# Sequential mutants of a minibinder against the ribonuclease P protein component from *Adlercreutzia*

The target is the ribonuclease P protein component from *Adlercreutzia*, possibly a single domain of it.

Target sequence: METIKSNAEISKIFKEGKKSSNKYITVIIFPKNLEELSLNADFEHGLNGRVAFIAGRKNGNACWRNRAKRRLRELTKQFNGPWSGYDVLLVAKHSLTEANYSKVSSTIKNTLQELGLVEPGAE

Starting binder, 64 residues: DEEMDERAEKILTRLATEAVRRFLALRESGASGEELEKAFKEAQSYMKIWADMMGGESFLPFLQ

A model of the two together, with the target as the first chain:
């Protein structure tokens, strides 16, 4: 899974990304720069989506953070991320690890649909 | 990983601090209601994400 690496890229997503939040996560999406895409003709890097999982150190211990990131990775795979053409930050809230997967999945699906990352009727 | 978490925390803290400082500077300069409200909403947006990331720690030092 390709991830966002540079401080400048992360800062730009926080500053300019479209944000939506629910009980479990905050999602921030940023469309890839068209000029950057034309400079990168390689499909592996140009149009590939990237995602970063963030679990704040003050929200819980290392065990909690690992569980949160595992659940975010599972959800990303379930909803066919990383999403082509987008950089996405997923910021875990403490409650992400406490609810059953079905409840979390349903709620996050709605948030991703609102942002245009998941289409209705997807398999 | 833990490196990404620390970087995101640091970056967001800086962005929130700058936005709050910008709001305060605009208020002290006598900026208009729309400009001041836009600055407030930007700072508020960052503070909300920051609070979610930081486990409910107070952002009070940046509001004083």
């Amino acid at each position: 899974m390709e991830t966002i690496k540079s401080n400048a890229e992360i800062s730009k997503i926080f500053k300019e990304g479209k944000k939506s939040s629910n009980k479990y996560i905050t999602v921030i999406i940023f469309p890839k720069n068209l000029e950057e895409l034309s400079l990168n003709a390689d499909f592996e890097h140009g149009l590939n989506g990237r995602v970063a999982f963030i679990a704040g150190r003050k929200n819980g211990n290392a065990c909690w953070r690992n569980r949160a990131k595992r659940r975010l990775r599972e959800l990303t795979k379930q909803f066919n991320g990383p999403w082509s053409g987008y950089d996405v930050l997923l910021v875990a809230k403490h409650s992400l690890t406490e609810a059953n997967y079905s409840k979390v999945s349903s709620t996050i699906k709605n948030t991703l649909q609102e942002l245009g990352l998941v289409e209705p009727g997807a398999e | 990983d833990e490196e990404m978490d620390e970087r995101a925390e640091k970056i967001l803290t800086r962005l929130a601090t700058e936005a709050v400082r910008r709001f305060l500077a605009l208020r002290e300069s006598g900026a208009s209601g729309e400009e001041l409200e836009k600055a407030f909403k930007e700072a508020q947006s960052y503070m909300k994400i920051w609070a979610d990331m930081m486990g409910g720690e107070s952002f009070l030092p940046f509001l004083q």

All structures and effects reported here are computed, with each predicted complex judged at its binding interface; none is measured.

## 1. L15V/M53L/M54D

The starting design is the first incumbent. Two replacements lie in its helices: Leu15 (helix 1) touches the target's Phe14 and Lys15, and Met53 (helix 2) touches Ile54 and Val91. The third, Met54, sits in the following loop against Lys58.

Predicted binding of the target by this binder after L15V/M53L/M54D deteriorates, so the incumbent stays. Val15 keeps Lys15 but loses Phe14, Leu53 holds both of its contacts, and Asp54 has little contact with Lys58. The smaller nonpolar surface of valine may contribute.

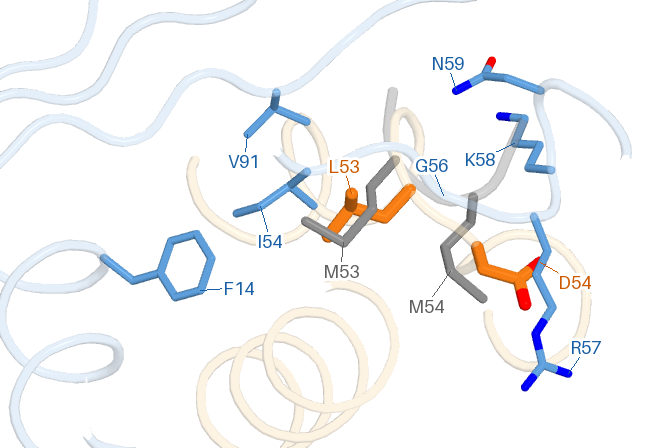
Close-up of M53L and M54D, with the old side chains gray, the new ones orange and target residues including Ile54, Lys58 and Val91 blue. Throughout, dashed lines are the polar contacts of just the one model drawn; only those that persist from model to model count as bonds in the text.

## 2. R7M/R14Y/E57D

In helix 1, the binder's Arg7 hydrogen-bonds to the target's Asn7 and to the backbone of Lys5, while Arg14 only grazes Ser11. In the C-terminal loop, Glu57 forms a salt bridge with Lys58.

Computed for R7M/R14Y/E57D: essentially unaltered binding to the target. The incumbent is retained. Met7 now rests on Ser6 and Asn7, whereas Tyr14 and Asp57 have no steady contact. The binder's Lys48 also comes near the target's Lys93, a like charge. The contacts alone do not explain why the prediction holds level.

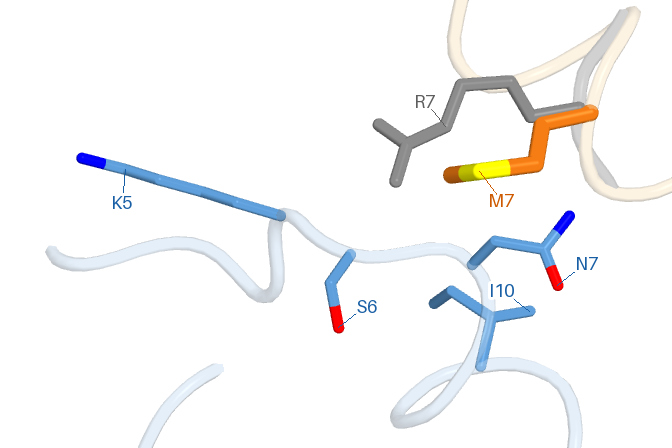
Close-up of R7M beside the target's Lys5, Ser6, Asn7 and Ile10.

## 3. I49V/M53L/G55P

Ile49, in helix 2, lies against the target's Lys19. Met53 again covers Ile54 and Val91, and Gly55, in the loop, makes only slight contact with Lys58 and Asn59.

With the incumbent as the baseline, I49V/M53L/G55P is predicted to keep affinity for the target about level, and it is not carried forward. Val49 and Leu53 preserve the original contacts. Pro55 gains firmer contact with Lys58 and Asn59, but Glu57 loses its salt bridge with Lys58. This gain and loss may offset each other.

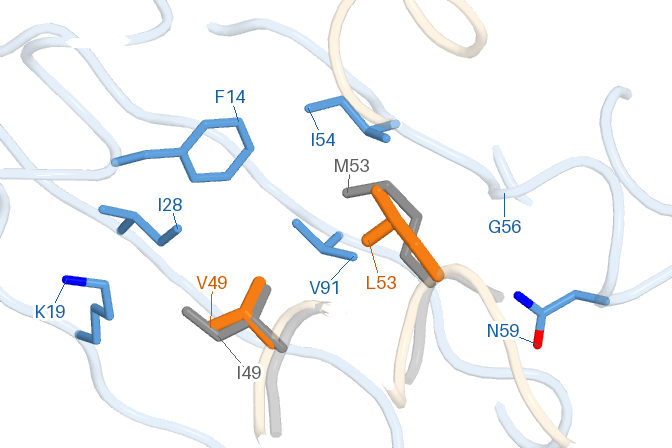
Close-up of M53L and I49V, with target residues including Phe14, Lys19, Ile54 and Val91.

## 4. M4I/G55P

Met4, in helix 1, contacts the target's Ile10 and Ala52. G55P is tested again, this time without the changes at positions 49 and 53.

The model suggests that M4I/G55P leaves affinity for the target higher than before, and this mutant becomes the incumbent. Ile4 touches Ile10 and Ile54, and Pro55 again settles against Lys58 and Asn59, although the Glu57 salt bridge is lost. Added nonpolar contact is a plausible reason, but the two replacements are not separated.

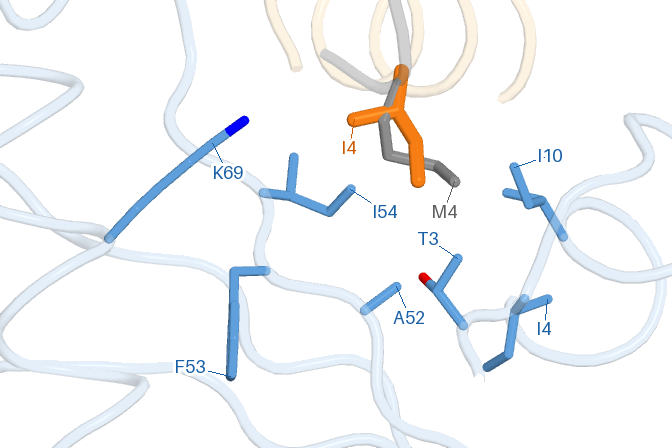
Close-up of M4I near the target's Ile10, Ala52 and Ile54.

## 5. D5E/L15A/D52H

Asp5, in helix 1, hydrogen-bonds to the backbone of the target's Ala55 and forms a salt bridge with Lys69. Leu15 covers Phe14 and Lys15. In helix 2, Asp52 forms a salt bridge with Lys93, and its backbone hydrogen-bonds to Asn59.

Following D5E/L15A/D52H, this binder is predicted to bind the target far less tightly; the incumbent stays. The modelled complex is too uncertain for its new contacts to be read. One likely contributor is D52H, which removes a negative charge beside Lys93.

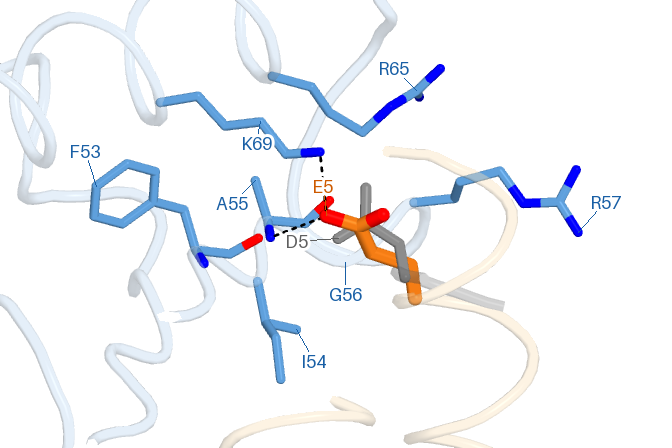
Close-up of D5E, with target residues including Ile54, Ala55 and Lys69.

## 6. E9D/I49M/D52Y

Glu9, in helix 1, pairs with the target's Arg57 through a salt bridge and also hydrogen-bonds to its backbone. Ile49 lies on Lys19, and Asp52 has the same contacts with Asn59 and Lys93 as before.

Predicted binding of the target by this binder after E9D/I49M/D52Y deteriorates sharply, and the mutant is set aside. No dependable arrangement emerges from which to read contacts. D52Y again removes the charge facing Lys93, a possible cause, though the other two replacements may share in the loss.

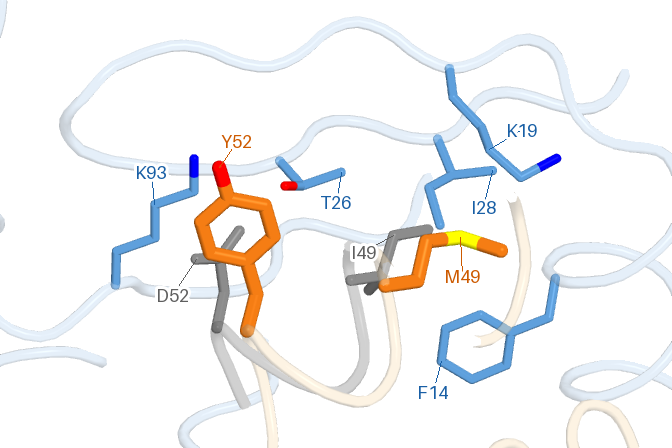
Close-up of D52Y and I49M, with the target's Phe14, Lys19, Thr26, Ile28 and Lys93.

## 7. E2P/L15A/P55I

Glu2, in the N-terminal loop, forms a salt bridge with the target's Arg65. Leu15 touches Phe14 and Lys15, and the incumbent's Pro55 touches Lys58 and Asn59.

Computed for E2P/L15A/P55I: much weaker binding to the target. The incumbent is unchanged. Pro2 has only marginal contact with Lys69, Ala15 and Ile55 have none that is steady, and Ile4 loses Ile54. The combined loss of charge pairing and nonpolar contact probably matters, without identifying a main culprit.

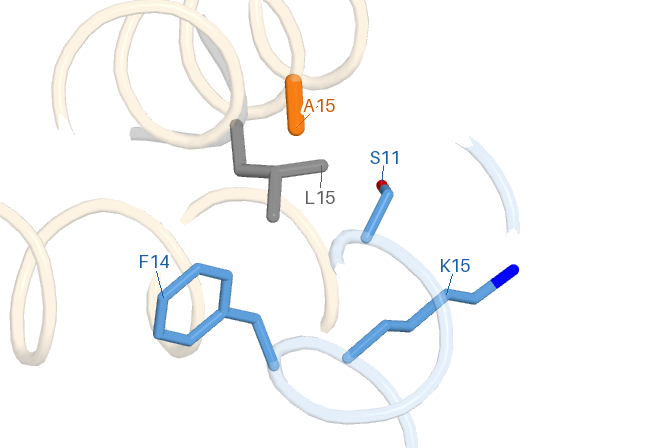
Close-up of L15A beside the target's Ser11, Phe14 and Lys15.

## 8. D5S/Y46L/M53L

Asp5 still holds the backbone of the target's Ala55 and the charge of Lys69. In helix 2, Tyr46 lies on Lys15, while Met53 touches Ile54 and makes a backbone hydrogen bond to Asn59.

With the incumbent as the baseline, D5S/Y46L/M53L is predicted to raise affinity for the target, and it becomes the new incumbent. Ser5 keeps the Ala55 hydrogen bond and touches Ile54, but gives up the Lys69 salt bridge. Leu46 moves onto Phe14, and Leu53 stays on Ile54. Elsewhere, Ile49 reaches Phe14 and Ile28, Leu15 reaches Ser11, and Glu6 loses a salt bridge with Arg57. Greater nonpolar contact around Phe14 may outweigh the lost charge pairs.

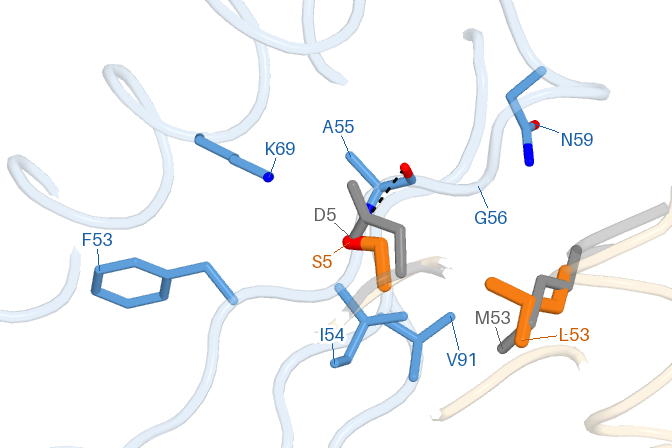
Close-up of D5S and M53L, with target residues including Ile54, Ala55, Asn59 and Lys69.

## 9. E42Y/I49L

Both replacements are in helix 2. Glu42 makes slight contact with the target's Lys15, and Ile49 touches Phe14, Lys19 and Ile28.

The model suggests that E42Y/I49L leaves affinity for the target about where it was, so the incumbent stays. Tyr42 lies more fully on Lys15. Leu49 keeps Phe14 and Ile28 but exchanges Lys19 for Thr26. Ile11 gains Phe14 as Leu46 loses it, which may help explain the balance.

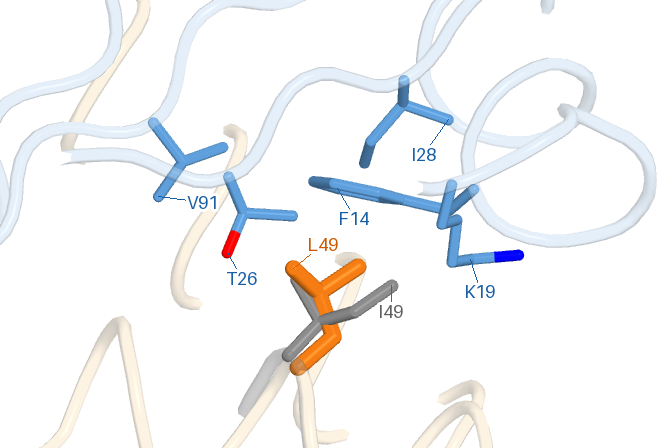
Close-up of I49L among target residues including Phe14, Lys19, Thr26 and Ile28.

## 10. S5A/E9D/L15F

All three replacements are in helix 1. Ser5 touches the target's Ile54 and hydrogen-bonds to the backbone of Ala55. Glu9 engages Arg57 by salt bridge and hydrogen bond, and Leu15 covers Ser11, Phe14 and Lys15.

Following S5A/E9D/L15F, this binder is predicted to bind the target far less tightly, and the incumbent is kept. The new contacts cannot be read with confidence. Alanine cannot make serine's side-chain hydrogen bond, which may account for part of the loss.

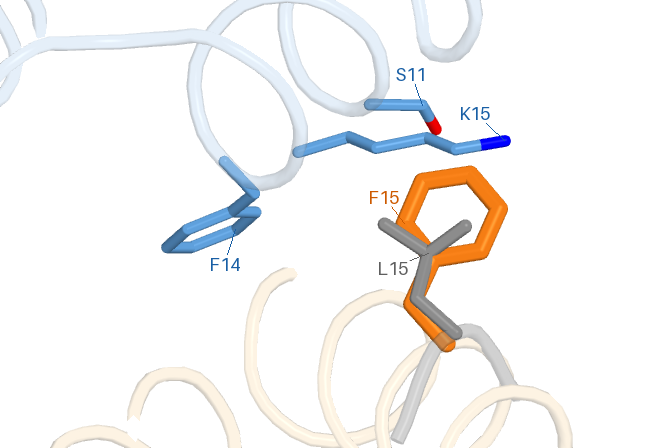
Close-up of L15F beside the target's Ser11, Phe14 and Lys15.

## 11. S5Y/E6Y/I11Y

Three helix 1 positions become tyrosine. Ser5 has the contacts just described, Glu6 lies on the target's Arg57, and Ile11 touches Asn7, Ile10 and Ser11.

Predicted binding of the target by this binder after S5Y/E6Y/I11Y deteriorates greatly; the incumbent remains. The placement is again too unsettled to assign contacts. Three bulky aromatic side chains on one helix may be hard to accommodate, but their separate effects are unknown.

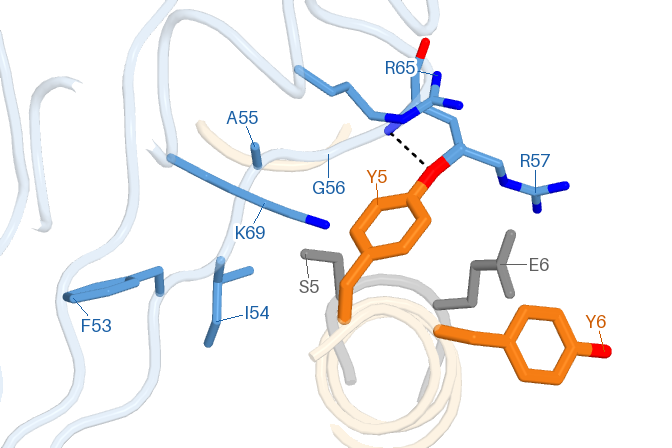
Close-up of S5Y and E6Y, with target residues including Ile54, Ala55, Arg57 and Lys69.

## 12. R7H/L46I/M54W

Arg7 hydrogen-bonds to the target's Asn7 and the backbone of Lys5. Leu46 lies on Phe14, and Met54 on Lys58.

Computed for R7H/L46I/M54W: much weaker binding to the target. The mutant is not carried forward. His7 keeps Asn7 but not Lys5, Ile46 has only faint contact with Phe14 and Lys15, and Trp54 stays on Lys58. Ile11 gains Phe14 and Leu53 gains Val91, yet Ile4 and Ser5 both lose Ile54. This net erosion of nonpolar contact is a possible reason.

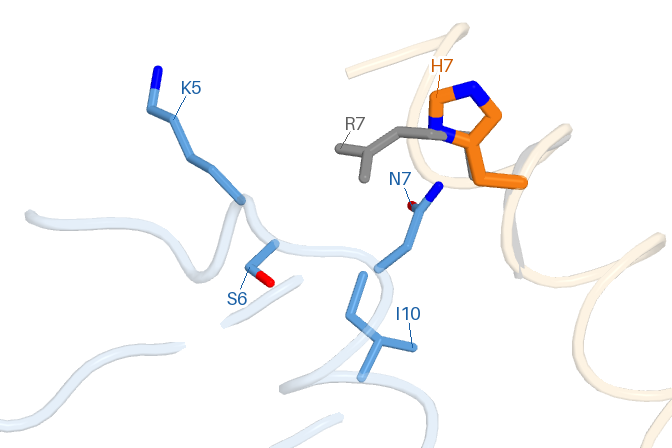
Close-up of R7H beside the target's Lys5, Ser6, Asn7 and Ile10.

## 13. L46D/D52Y/L53D

These helix 2 replacements affect Leu46 on the target's Phe14, Leu53 on Ile54, and Asp52, which now hydrogen-bonds to Thr26 as well as engaging Asn59 and Lys93.

With the incumbent as the baseline, L46D/D52Y/L53D is predicted to lower affinity for the target by a wide margin, leaving the incumbent in place. No reliable set of new contacts is available. Placing acids where leucines met nonpolar Phe14 and Ile54 is a likely problem.

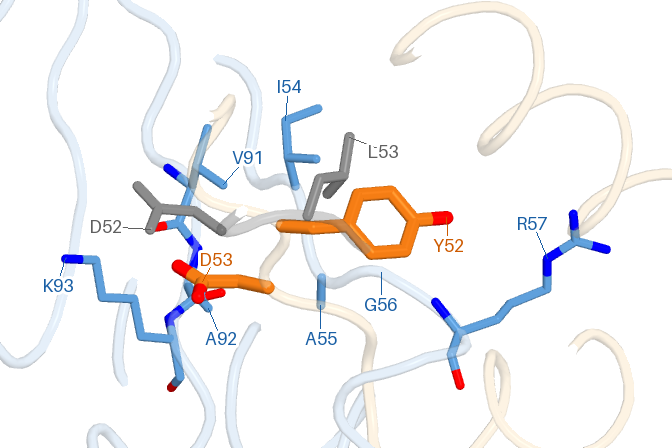
Close-up of D52Y and L53D, laid onto the earlier design's pose, with target residues including Ile54, Val91 and Lys93.

## 14. R7E/I11V/P55F

Arg7 has the contacts described above. Ile11 touches the target's Asn7, Ile10 and Ser11, and Pro55 touches Lys58 and Asn59.

The model suggests that R7E/I11V/P55F leaves affinity for the target far lower than before, and the incumbent stays. Glu7 retains Asn7 and adds Ile10, and Val11 keeps all three contacts. Phe55, however, has little hold on Lys58. Ile4 loses Ile54, Leu46 loses Phe14 and Glu57 loses Lys58, while Leu53 gains Gly56. The scattered loss of contact may explain the drop.

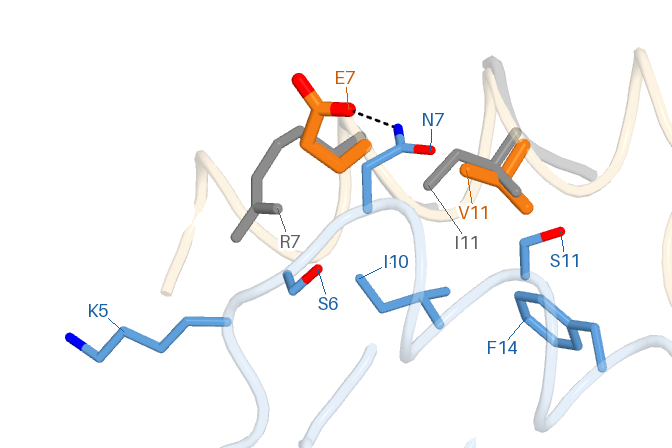
Close-up of I11V and R7E, with target residues including Lys5, Asn7, Ile10 and Phe14.

## 15. E3D/L12I/M54F

Glu3, in the N-terminal loop, has no steady contact with the target. Leu12, in helix 1, lies on Phe14, and Met54 on Lys58.

Following E3D/L12I/M54F, this binder is predicted to bind the target more tightly, and the mutant becomes the incumbent. Asp3 forms salt bridges with Arg65 and Lys69, while Ile12 and Phe54 keep their predecessors' contacts. Glu6 regains its Arg57 salt bridge, Ile11 reaches Phe14, and Leu53 reaches Val91. The new charge pairing is a reasonable partial explanation.

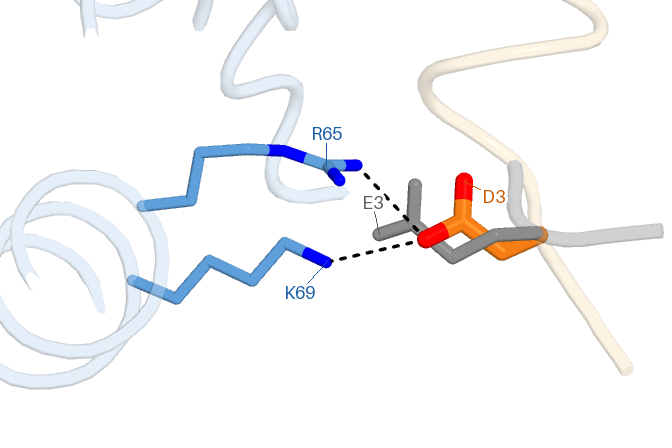
Close-up of E3D beside the target's Arg65 and Lys69.

## 16. D3R/L53V/F54D

Asp3 pairs with the target's Arg65 and Lys69, Leu53 lies on Val91, and Phe54 on Lys58.

Predicted binding of the target by this binder after D3R/L53V/F54D deteriorates severely, so the incumbent stands. Arg3 has no steady contact, Val53 makes only thin contacts, and Asp54 remains on Lys58. Glu9 gains contact with Arg57, but Ser5 loses Ile54 and Glu57 loses Lys58. Arginine at position 3 brings positive charge towards a positive patch, a likely contributor.

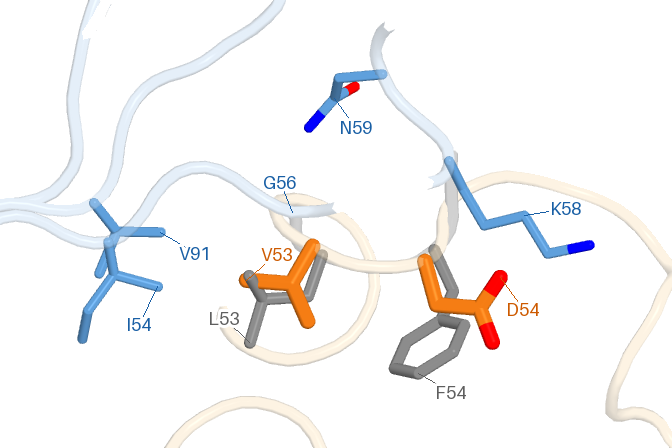
Close-up of L53V and F54D, with target residues including Ile54, Lys58, Asn59 and Val91.

## Resulting design

The best design overall is the E3D/L12I/M54F mutant, which also carries M4I, D5S, Y46L, M53L and G55P. It is predicted to bind far more tightly than the starting design.

Final binder: DEDISERAEKIITRLATEAVRRFLALRESGASGEELEKAFKEAQSLMKIWADLFPGESFLPFLQ

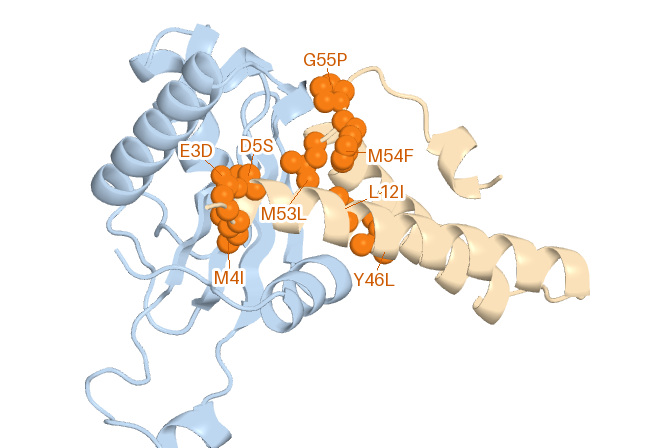
The whole final complex, with the target pale blue, the binder pale orange and the side chains that differ from the start shown as orange spheres.

## What this target wants from a binder

The predictions favor acids facing the target's basic residues. Asp3 faces Arg65 and Lys69, Glu6 and Glu9 face Arg57, and Asp52 faces Lys93. Every mutant that replaces Asp52 fares far worse, as do both with E9D, although other edits always accompany them.

They also favor medium-sized nonpolar side chains around Phe14: Ile11, Ile12, Leu15, Leu46 and Ile49. Valine, alanine and phenylalanine at position 15 all appear in weaker mutants. Position 49 seems more tolerant, since valine and leucine appear in mutants that hold level. At position 53, leucine appears serviceable, while aspartate and valine occur in much weaker combinations.

A small polar serine suits position 5, next to Ala55. In the loop, Phe54 and Pro55 sit well against Lys58. Arg7 looks less critical, because R7M appears in a mutant that holds level.

The features to avoid are positive charge at position 3, acids in the nonpolar contacts of helix 2, and clustered bulky aromatics on helix 1. Most of these lessons come from combined replacements, so they are best treated as guidance for single-site tests.